# Designing a minibinder for a Streptomyces DUF5753 protein

The target is a DUF5753 domain-containing protein from an unclassified Streptomyces.

Target sequence: MLRVLIPDVAEKHHPAWAEEYVKLQAEALALHSYCTHFLHGLLQTEEYADAVFGSVRQSMEADEIERSVQARLATQLLLTRKPACRMTFVLEEPVLRRKMGGQAVWEGQLRNLLKLSELHNLQLQIMPLTRETHAGMDGPMTLLETPEHHTIGYVAGQQGSYFLTEPDDISIMSHRYGTIRSQALDAEASRALIQRLLTGEA

Starting binder: MDMAEWLEEKVGKKVAESFIKSMADLKKKAKEEGREATLSEAFDIVDKLAEEYNLSKDEKRILYHNAVANIAPDEMLGI

A model of the two together, with the target as the first chain:
């Protein structure tokens, strides 16, 4: 089904697929994301998102940035959708240590993560710097379960994004995400690390 | 359900049809002029639709998101 509508891994830039991805994410039964440089858009405060667009999209005008932030906020309706989407996130520890947007924005973003971690449908874990090597070293990924119970993948890159639909690719990436989760701090330890960062004790 | 039907459910049939056509027209015009459509152009279309149809904040944000996906997908997904 989805294999017919979505190009394989070899196609890096497919605008029509991006529109389909908007729909698929909004309707997802489950979403799983491993984040290495920026927080997933679902986790971002408005101020964090503003800082991200301003730093990475340097050709954007101020009005484009503001309206792009509003676009990002639309995706966050998923957090409270009924029926609930099951969500897991694994964040590289450096993502939490980089003070994106400055001290105040950074503190607000960390407090938002603690708040979101209280949602019954959302699990948040941190891959600690003390883990010398782990299964996530090749980069970030997002996996979605569609209403038809298919899994699709999304991998962000410097020159664009890769969309994965082939069963063999999904099998490999799903297993890898499972290993990443097993190597990360559990949810309780992850929340404790965020709290220590906010107090300056980490 | 396809993307057009999904969008109709979120913002209404007239709005969705106008948005889809306006995005297609914008991209066609930009191609004829030998350039890429810009986010500002797409967002301006959304702003006009929001005023014309008195869209809610959430409906407007949904159209902004779909505009980014349509003309600048890397801006939406990589960050």
């Amino acid at each position: 089904m989805l294999r017919v509508l979505i190009p394989d891994v070899a196609e890096k830039h497919h605008p029509a697929w991006a529109e389909e991805y908007v729909k698929l994410q909004a309707e997802a039964l489950a979403l799983h994301s491993y984040c290495t440089h920026f927080l997933h858009g679902l986790l971002q405060t408005e101020e964090y998102a503003d800082a991200v667009f301003g730093s990475v999209r340097q050709s954007m005008e101020a009005d484009e940035i503001e309206r792009s932030v509003q676009a990002r906020l639309a995706t966050q309706l998923l957090l409270t959708r009924k029926p609930a989407c099951r969500m897991t996130f694994v964040l590289e520890e450096p993502v939490l240590r980089r003070k994106m947007g400055g001290q105040a924005v950074w503190e607000g973003q960390l407090r938002n993560l603690l708040k979101l971690s209280e949602l019954h449908n959302l699990q948040l874990q941190i891959m600690p710097l003390t883990r010398e090597t782990h299964a996530g070293m090749d980069g970030p990924m997002t996996l979605l379960e569609t209403p038809e119970h298919h899994t699709i993948g999304y991998v962000a890159g410097q020159q664009g994004s890769y969309f994965l639909t082939e069963p063999d690719d999904i099998s490999i990436m799903s297993h890898r995400y499972g290993t990443i989760r097993s190597q990360a701090l559990d949810a309780e330890a992850s929340r404790a690390l965020i709290q220590r960062l906010l107090t300056g004790e980490a | 359900m396809d993307m057009a039907e999904w969008l109709e459910e979120k913002v209404g049939k007239k709005v969705a049809e106008s948005f889809i056509k306006s995005m297609a027209d914008l991209k066609k015009k930009a191609k004829e002029e030998g350039r890429e459509a810009t986010l500002s152009e797409a967002f301006d279309i959304v702003d006009k639709l929001a005023e014309e149809y008195n869209l809610s904040k959430d409906e407007k944000r949904i159209l902004y998101h779909n505009a980014v996906a349509n003309i600048a997908p890397d801006e939406m997904l990589g960050i």

All structures and binding outcomes here are computed predictions, not laboratory measurements.

## Round 1

Problem: Is predicted binding stronger or weaker after the binder swaps Leu39Ile/Ile62Met/Glu75Asp?

Solution: Much weaker than for the parent, meaning the best design so far. In the parent, binder Leu39 rests against target Glu64, Ile62 against target Leu77, and Glu75 forms a salt bridge with target Arg57. The variant has no reliable docked model, so its contacts cannot reveal which swap matters.

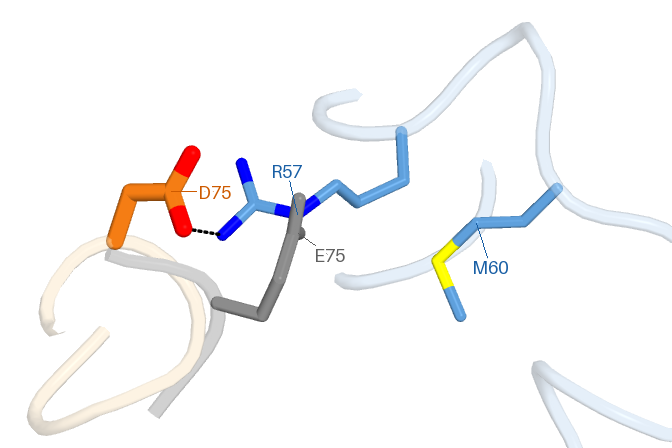
Glu75Asp near target Arg57 and Met60, with the old side chain gray, the new one orange and target residues blue. These views use one predicted model apiece and draw its polar contacts as dashes; the text follows the consensus of the predictions, so the two can differ.

## Round 2

Problem: What impact does Arg61Asn/Tyr64Phe/Pro73Val have on predicted binding strength?

Solution: It drops sharply. The parent's Arg61 hydrogen-bonds to target Gln70, its Tyr64 lies across target Arg67, Gln70 and Ala71, and its Pro73 touches target Ala18. Asparagine may lack arginine's reach, but the variant cannot be placed reliably enough to check.

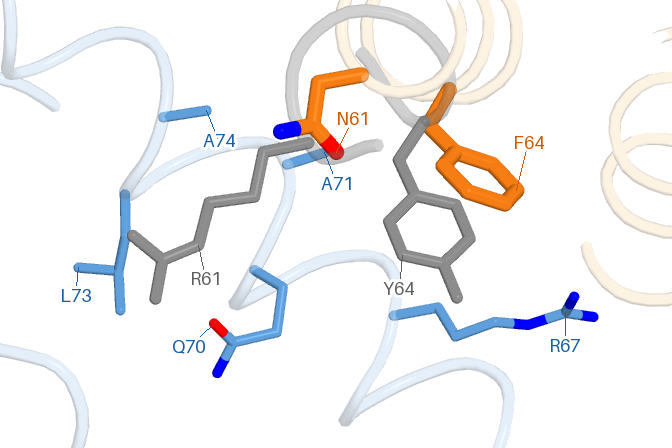
Arg61Asn/Tyr64Phe near target Arg67, Gln70, Ala71, Leu73 and Ala74.

## Round 3

Problem: Where does Arg61Trp/Asp74Asn/Glu75Tyr land relative to the parent?

Solution: Far below it in predicted binding. The swaps remove charged binder side chains that bond with target Gln70, His13 and Arg57, respectively. No dependable binding arrangement emerges, and their individual effects remain unknown.

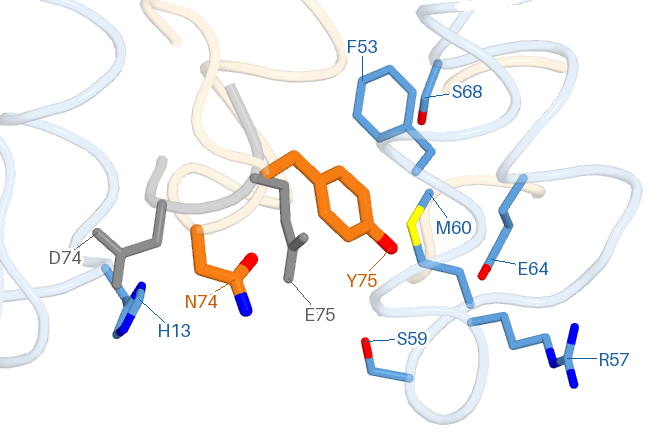
Asp74Asn/Glu75Tyr near target His13, Phe53, Arg57 and Met60.

## Round 4

Problem: Is the design a worse binder than its parent after Gly78Asp?

Solution: No, it is predicted to bind better, and it becomes the parent. In the binder's tail, Gly78 offers a backbone hydrogen bond to target Tyr154, whereas Asp78 packs against that residue. Having a side chain here may improve the fit. Elsewhere, binder His65 trades target Thr75 for Ala74, and binder Asp74 loses its hydrogen bond to target His13.

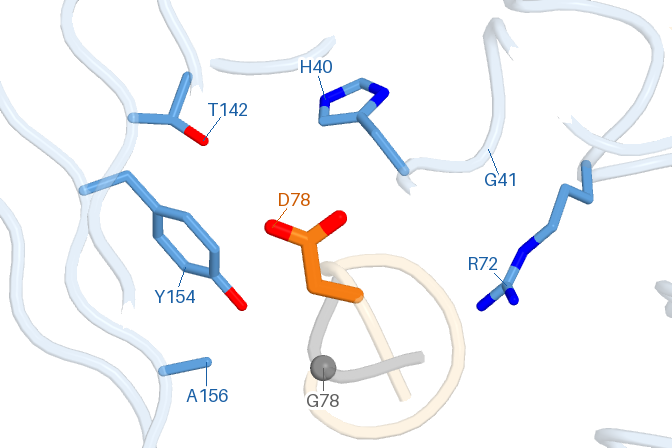
Gly78Asp near target His40, Gly41, Arg72 and Tyr154.

## Round 5

Problem: Can you tell whether Phe43Tyr damages the interface?

Solution: Predicted binding holds about level, and the parent stays. Both rings lie against target Glu64, Arg67 and Ser68, and tyrosine adds a hydrogen bond to that serine. Binder Asp74 meanwhile loses a backbone bond to target Arg57, which may offset the addition.

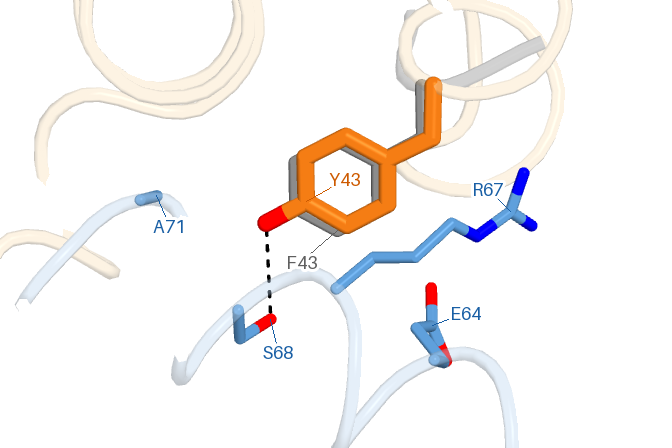
Phe43Tyr near target Glu64, Arg67, Ser68 and Ala71.

## Round 6

Problem: Which word fits predicted binding after Tyr64Arg/Leu77Gln/Asp78Ala: stronger or weaker?

Solution: Weaker, by a wide margin. The parent's Leu77 nestles against target Tyr21 and Tyr154, and its Asp78 also touches the latter. Polar glutamine may suit those rings poorly, and binder Arg64 could repel target Arg67, but there is no trustworthy complex to confirm either idea.

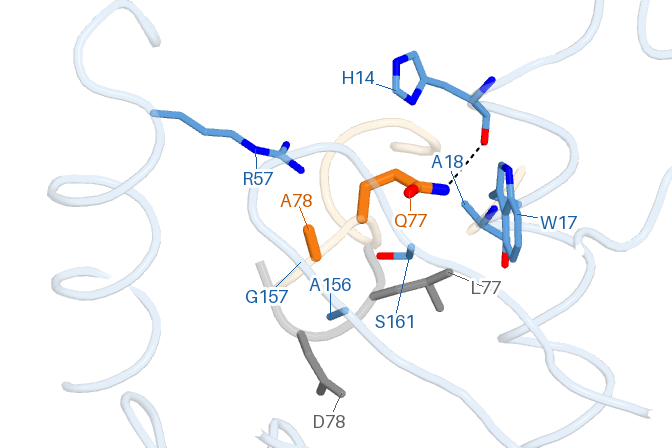
Leu77Gln/Asp78Ala near target Trp17, Ala18, Arg57 and Ala156.

## Round 7

Problem: How does Lys27Ile affect computed binding strength?

Solution: It decreases. Position 27 lies in the binder's second helix, and neither side chain keeps a stable contact with the target. The contacts do not explain this result.

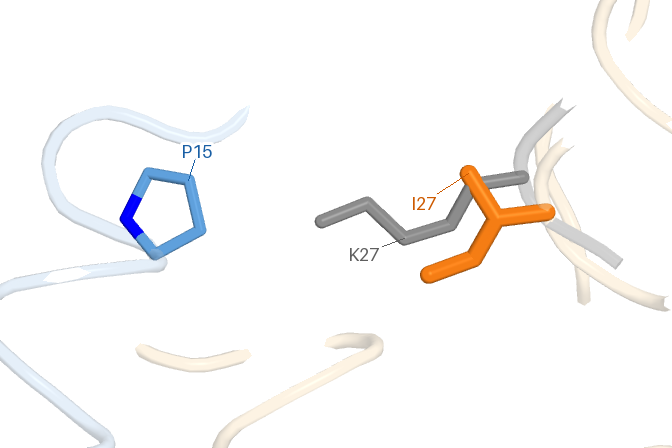
Lys27Ile shown with target Pro15.

## Round 8

Problem: Where does Phe43Tyr/Asp74Glu/Glu75Leu stand against the parent?

Solution: Above it in predicted binding, so all three swaps carry forward. Binder Tyr43 hydrogen-bonds to target Ser68, while binder Glu74 only grazes the surface. Binder Leu75 gives up the salt bridge to target Arg57 but still leans on it, and gains a backbone hydrogen bond to target Arg72. Binder Arg61 also gains a salt bridge to target Glu46. Since Phe43Tyr alone is neutral, the gain probably needs at least one tail swap.

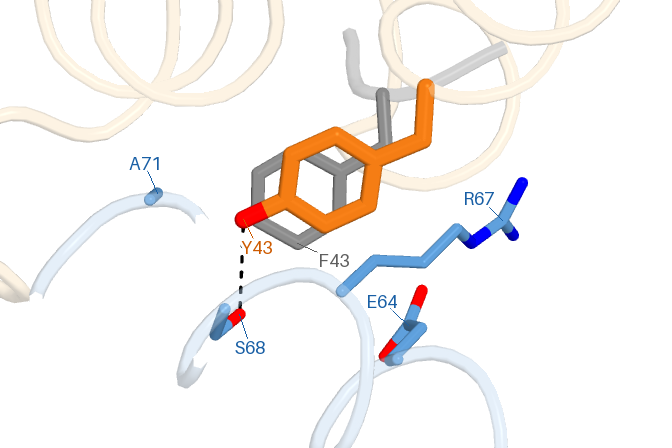
Phe43Tyr with target Glu64, Arg67, Ser68 and Ala71.

## Round 9

Problem: Does Tyr43Phe/Ile62Glu/Tyr64His make a worse binder than the parent?

Solution: Yes, it is predicted to bind far worse, with no convincing docked arrangement. The swaps remove the hydroxyl that bonds to target Ser68, put a charge where isoleucine meets target Leu77, and shrink the ring beside target Arg67. Any of these could contribute.

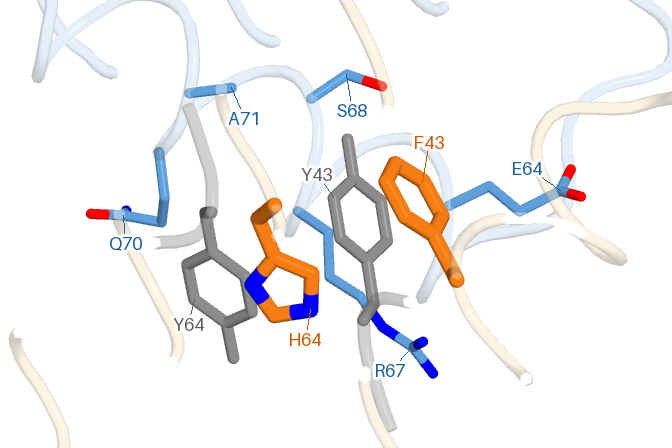
Tyr43Phe/Tyr64His near target Glu64, Arg67, Ser68 and Gln70.

## Round 10

Problem: Would you expect Arg61Ala to damage the interface?

Solution: Yes, predicted binding suffers greatly. From the binder's fourth helix, Arg61 forms a salt bridge with target Glu46, hydrogen-bonds to target Gln70 and lies against target Leu73. Alanine reaches only target Ala74. This lone swap suggests that arginine's combination of length and polar bonding matters here.

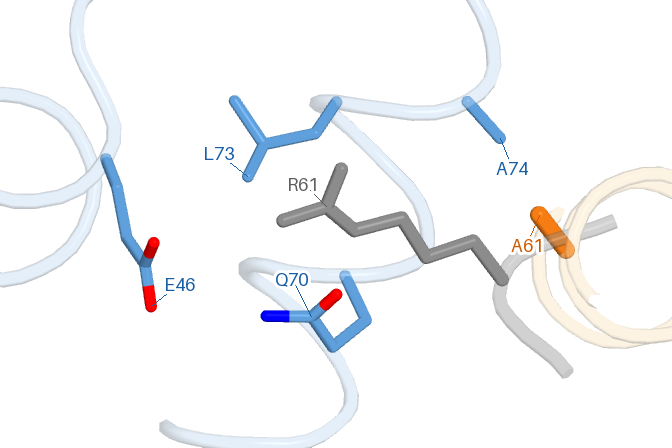
Arg61Ala near target Glu46, Gln70, Leu73 and Ala74.

## Round 11

Problem: Stronger or weaker: which describes modelled binding after Asp44Thr/Tyr64Asn/Leu75Ile?

Solution: Much weaker. The parent holds target Arg67 through a salt bridge from Asp44 and packing from Tyr64, while its Leu75 meets target Arg57. Removing both the charge and the ring may loosen that hold, though the variant's placement is too uncertain to tell.

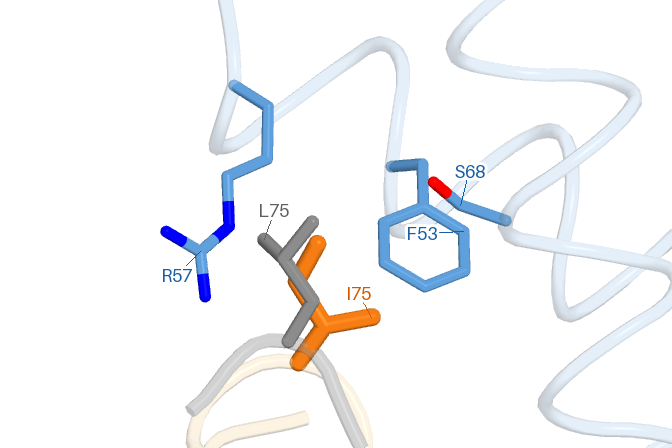
Leu75Ile near target Phe53, Arg57 and Ser68.

## Round 12

Problem: What does Ser40Asn/Leu75Lys/Ile79Lys do to predicted binding strength?

Solution: It falls steeply. Binder Asn40 gains a hydrogen bond to target Arg67, and binder Lys75 pairs with target Glu64 in place of leucine's contacts with target Arg57 and Arg72. Binder Lys79 loses isoleucine's packing against target Phe38 and Val56, and binder Arg61 loses its salt bridge. The new polar contacts apparently cannot repay these losses.

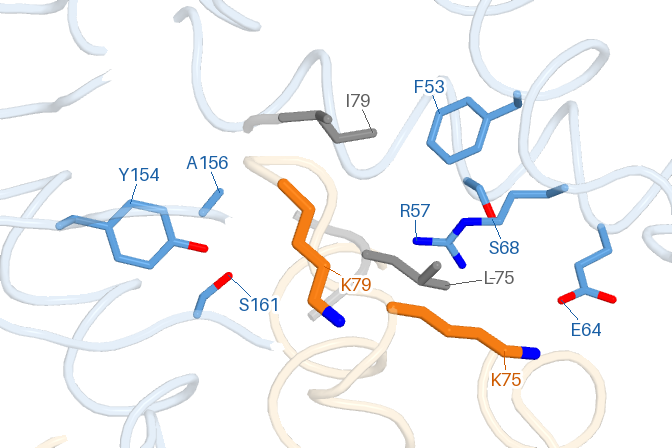
Leu75Lys/Ile79Lys near target Phe53, Arg57, Glu64 and Tyr154.

## Round 13

Problem: Where does Leu75Glu place relative to the parent?

Solution: Below it in predicted binding. Glutamate restores the salt bridge to target Arg57 but loses the backbone bond to target Arg72. Binder Arg61 also loses its bridge to target Glu46, and binder Asp78 its hydrogen bond to target Gly41. This reversal isolates a benefit of leucine, perhaps in seating the tail.

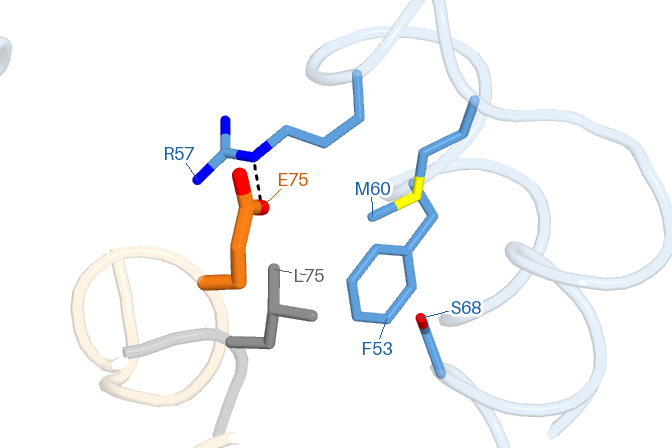
Leu75Glu near target Phe53, Arg57, Met60 and Ser68.

## Round 14

Problem: Is the binder worse than its parent after Phe19Tyr/Ala37Pro/Ala69Leu?

Solution: No, predicted binding improves, and this becomes the parent. In the binder's fourth helix, Ala69 only brushes target Glu19 and Val22, whereas the larger leucine packs against both. Binder Leu75 gains contact with target Met60, and binder Met76 with target Val22. Binder positions 19 and 37 make no lasting target contact before or after. Leucine filling a gap is plausible, but no swap is tested alone.

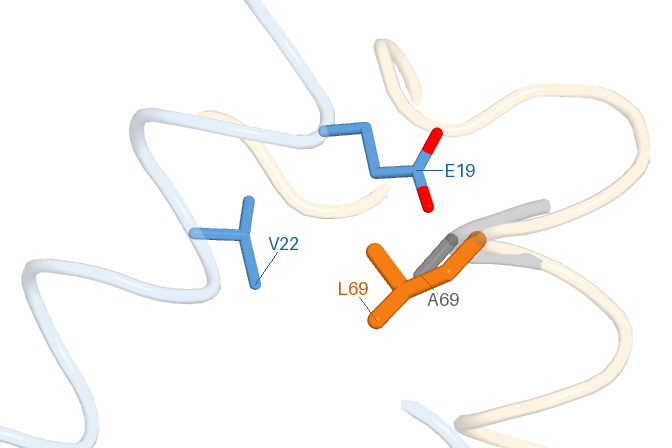
Ala69Leu near target Glu19 and Val22.

## Round 15

Problem: Can you say whether Met3Asp/Trp6Tyr/Tyr64Ile harms the interface?

Solution: Yes, modelled binding suffers badly. Binder positions 3 and 6 have no stable target contact in the parent; now Asp3 pairs with target Lys23 and Tyr6 skims target Leu77. Binder Ile64 loses tyrosine's contact with target Gln70, and binder Tyr43 leaves target Ser68. A branched side chain may cover this surface less well than a ring.

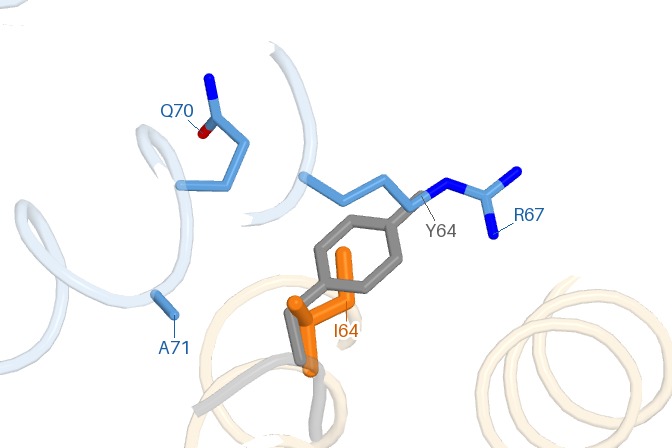
Tyr64Ile near target Arg67, Gln70 and Ala71.

## Round 16

Problem: Is computed binding stronger or weaker with Pro73His?

Solution: Weaker. Binder Pro73 sits against target Pro15, Ala18 and Glu19, while histidine meets target His13 and Ala18. Binder Leu69 also loses target Glu19. Proline's compact, rigid ring may help position the start of the tail.

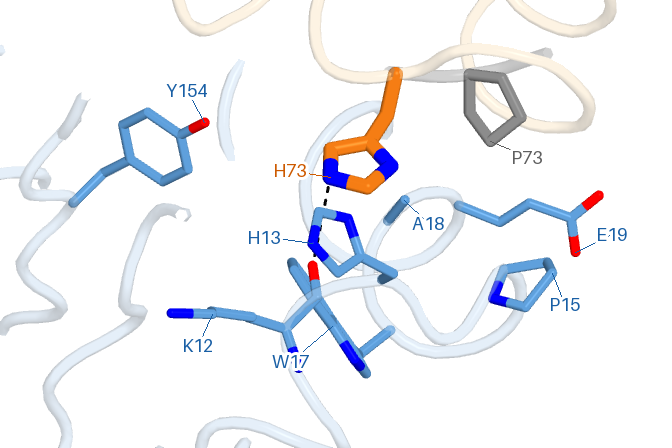
Pro73His near target His13, Pro15, Ala18 and Glu19.

## Round 17

Problem: What is the effect of Arg61Phe/Glu74Asp/Asp78Tyr on predicted binding strength?

Solution: It decreases greatly, and the binder shifts position. Binder Asp74 gains a salt bridge to target Arg57, but Phe61 cannot reproduce arginine's bonds. The parent's Asp78 hydrogen-bonds to target His40 and the backbone of target Gly41; tyrosine instead lies against target Ala156, Gly157 and Gln158. Losing both polar anchors may explain the drop.

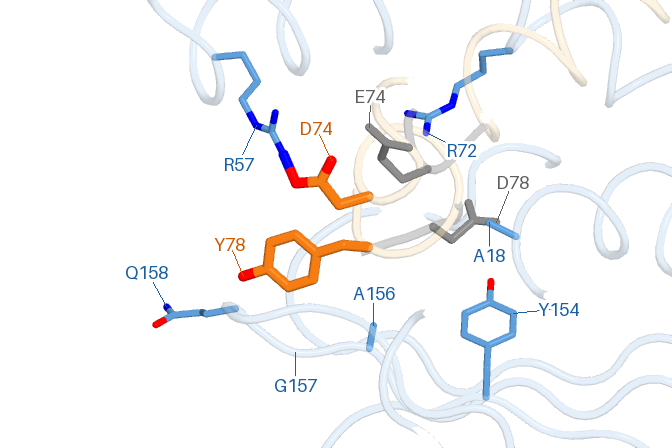
Glu74Asp/Asp78Tyr near target Arg57, Tyr154, Ala156 and Gln158.

## Round 18

Problem: Where does Met3Leu/Arg61Glu/Asp78Leu land compared with the parent?

Solution: Far below it in predicted binding, again in a shifted position. Binder Leu3 gains contact with target Glu19, while Leu78 trades aspartate's hydrogen bonds for contact with target Ala156. Binder Glu61 keeps packing but loses arginine's bonds and may repel target Glu46. The swaps' separate costs are unknown.

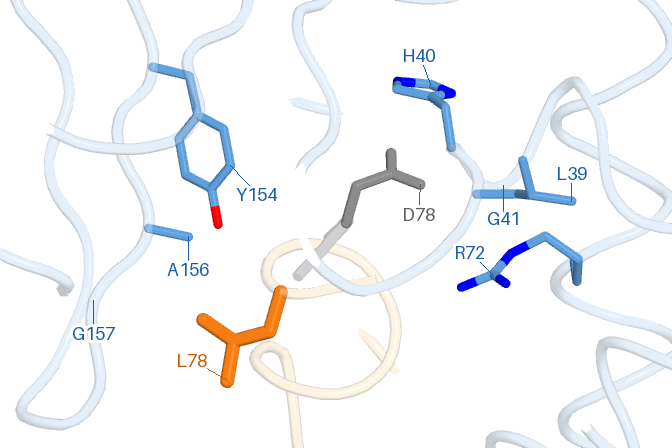
Asp78Leu near target His40, Gly41, Tyr154 and Ala156.

## The resulting design

The best design comes from round 14 and is predicted to bind far better than the start, with a confidently modelled interface. It carries Phe19Tyr/Ala37Pro/Phe43Tyr/Ala69Leu/Asp74Glu/Glu75Leu/Gly78Asp.

Final binder: MDMAEWLEEKVGKKVAESYIKSMADLKKKAKEEGREPTLSEAYDIVDKLAEEYNLSKDEKRILYHNAVLNIAPELMLDI

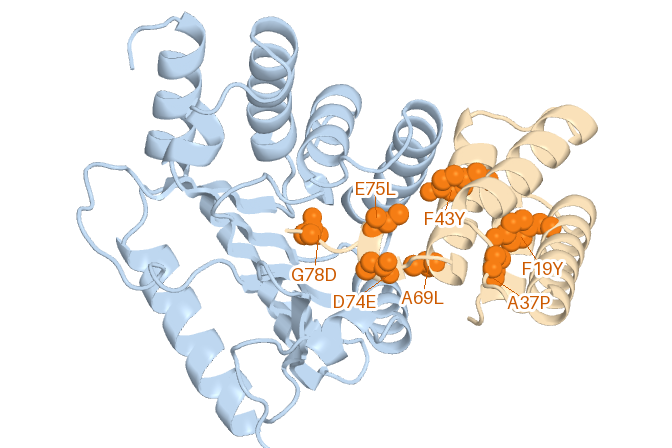
The final complex, with the target pale blue, the binder pale orange and side chains that differ from the start as orange spheres.

## What this target wants

On the binder's helices, the predictions favor a long, positive side chain at 61, reaching target Glu46 and Gln70. The best model surrounds target Arg67 with aromatic rings at binder positions 43 and 64 and aspartates at 44 and 47. Nonpolar Ile62 and Leu69 cover target Leu77 and Val22, respectively.

In the binder's tail, single swaps support proline at 73, leucine at 75 and aspartate at 78, whose final partners include target His40 and Gly41. Hydrophobic Met76, Leu77 and Ile79 add packing against target Val22, Tyr154 and Phe38, respectively.

The predictions argue against replacing binder Arg61 or Pro73, or putting a charge at 75 merely to gain a salt bridge. Replacing Tyr64 or making 62, 77 or 79 polar also looks risky, although that evidence comes only from combined swaps.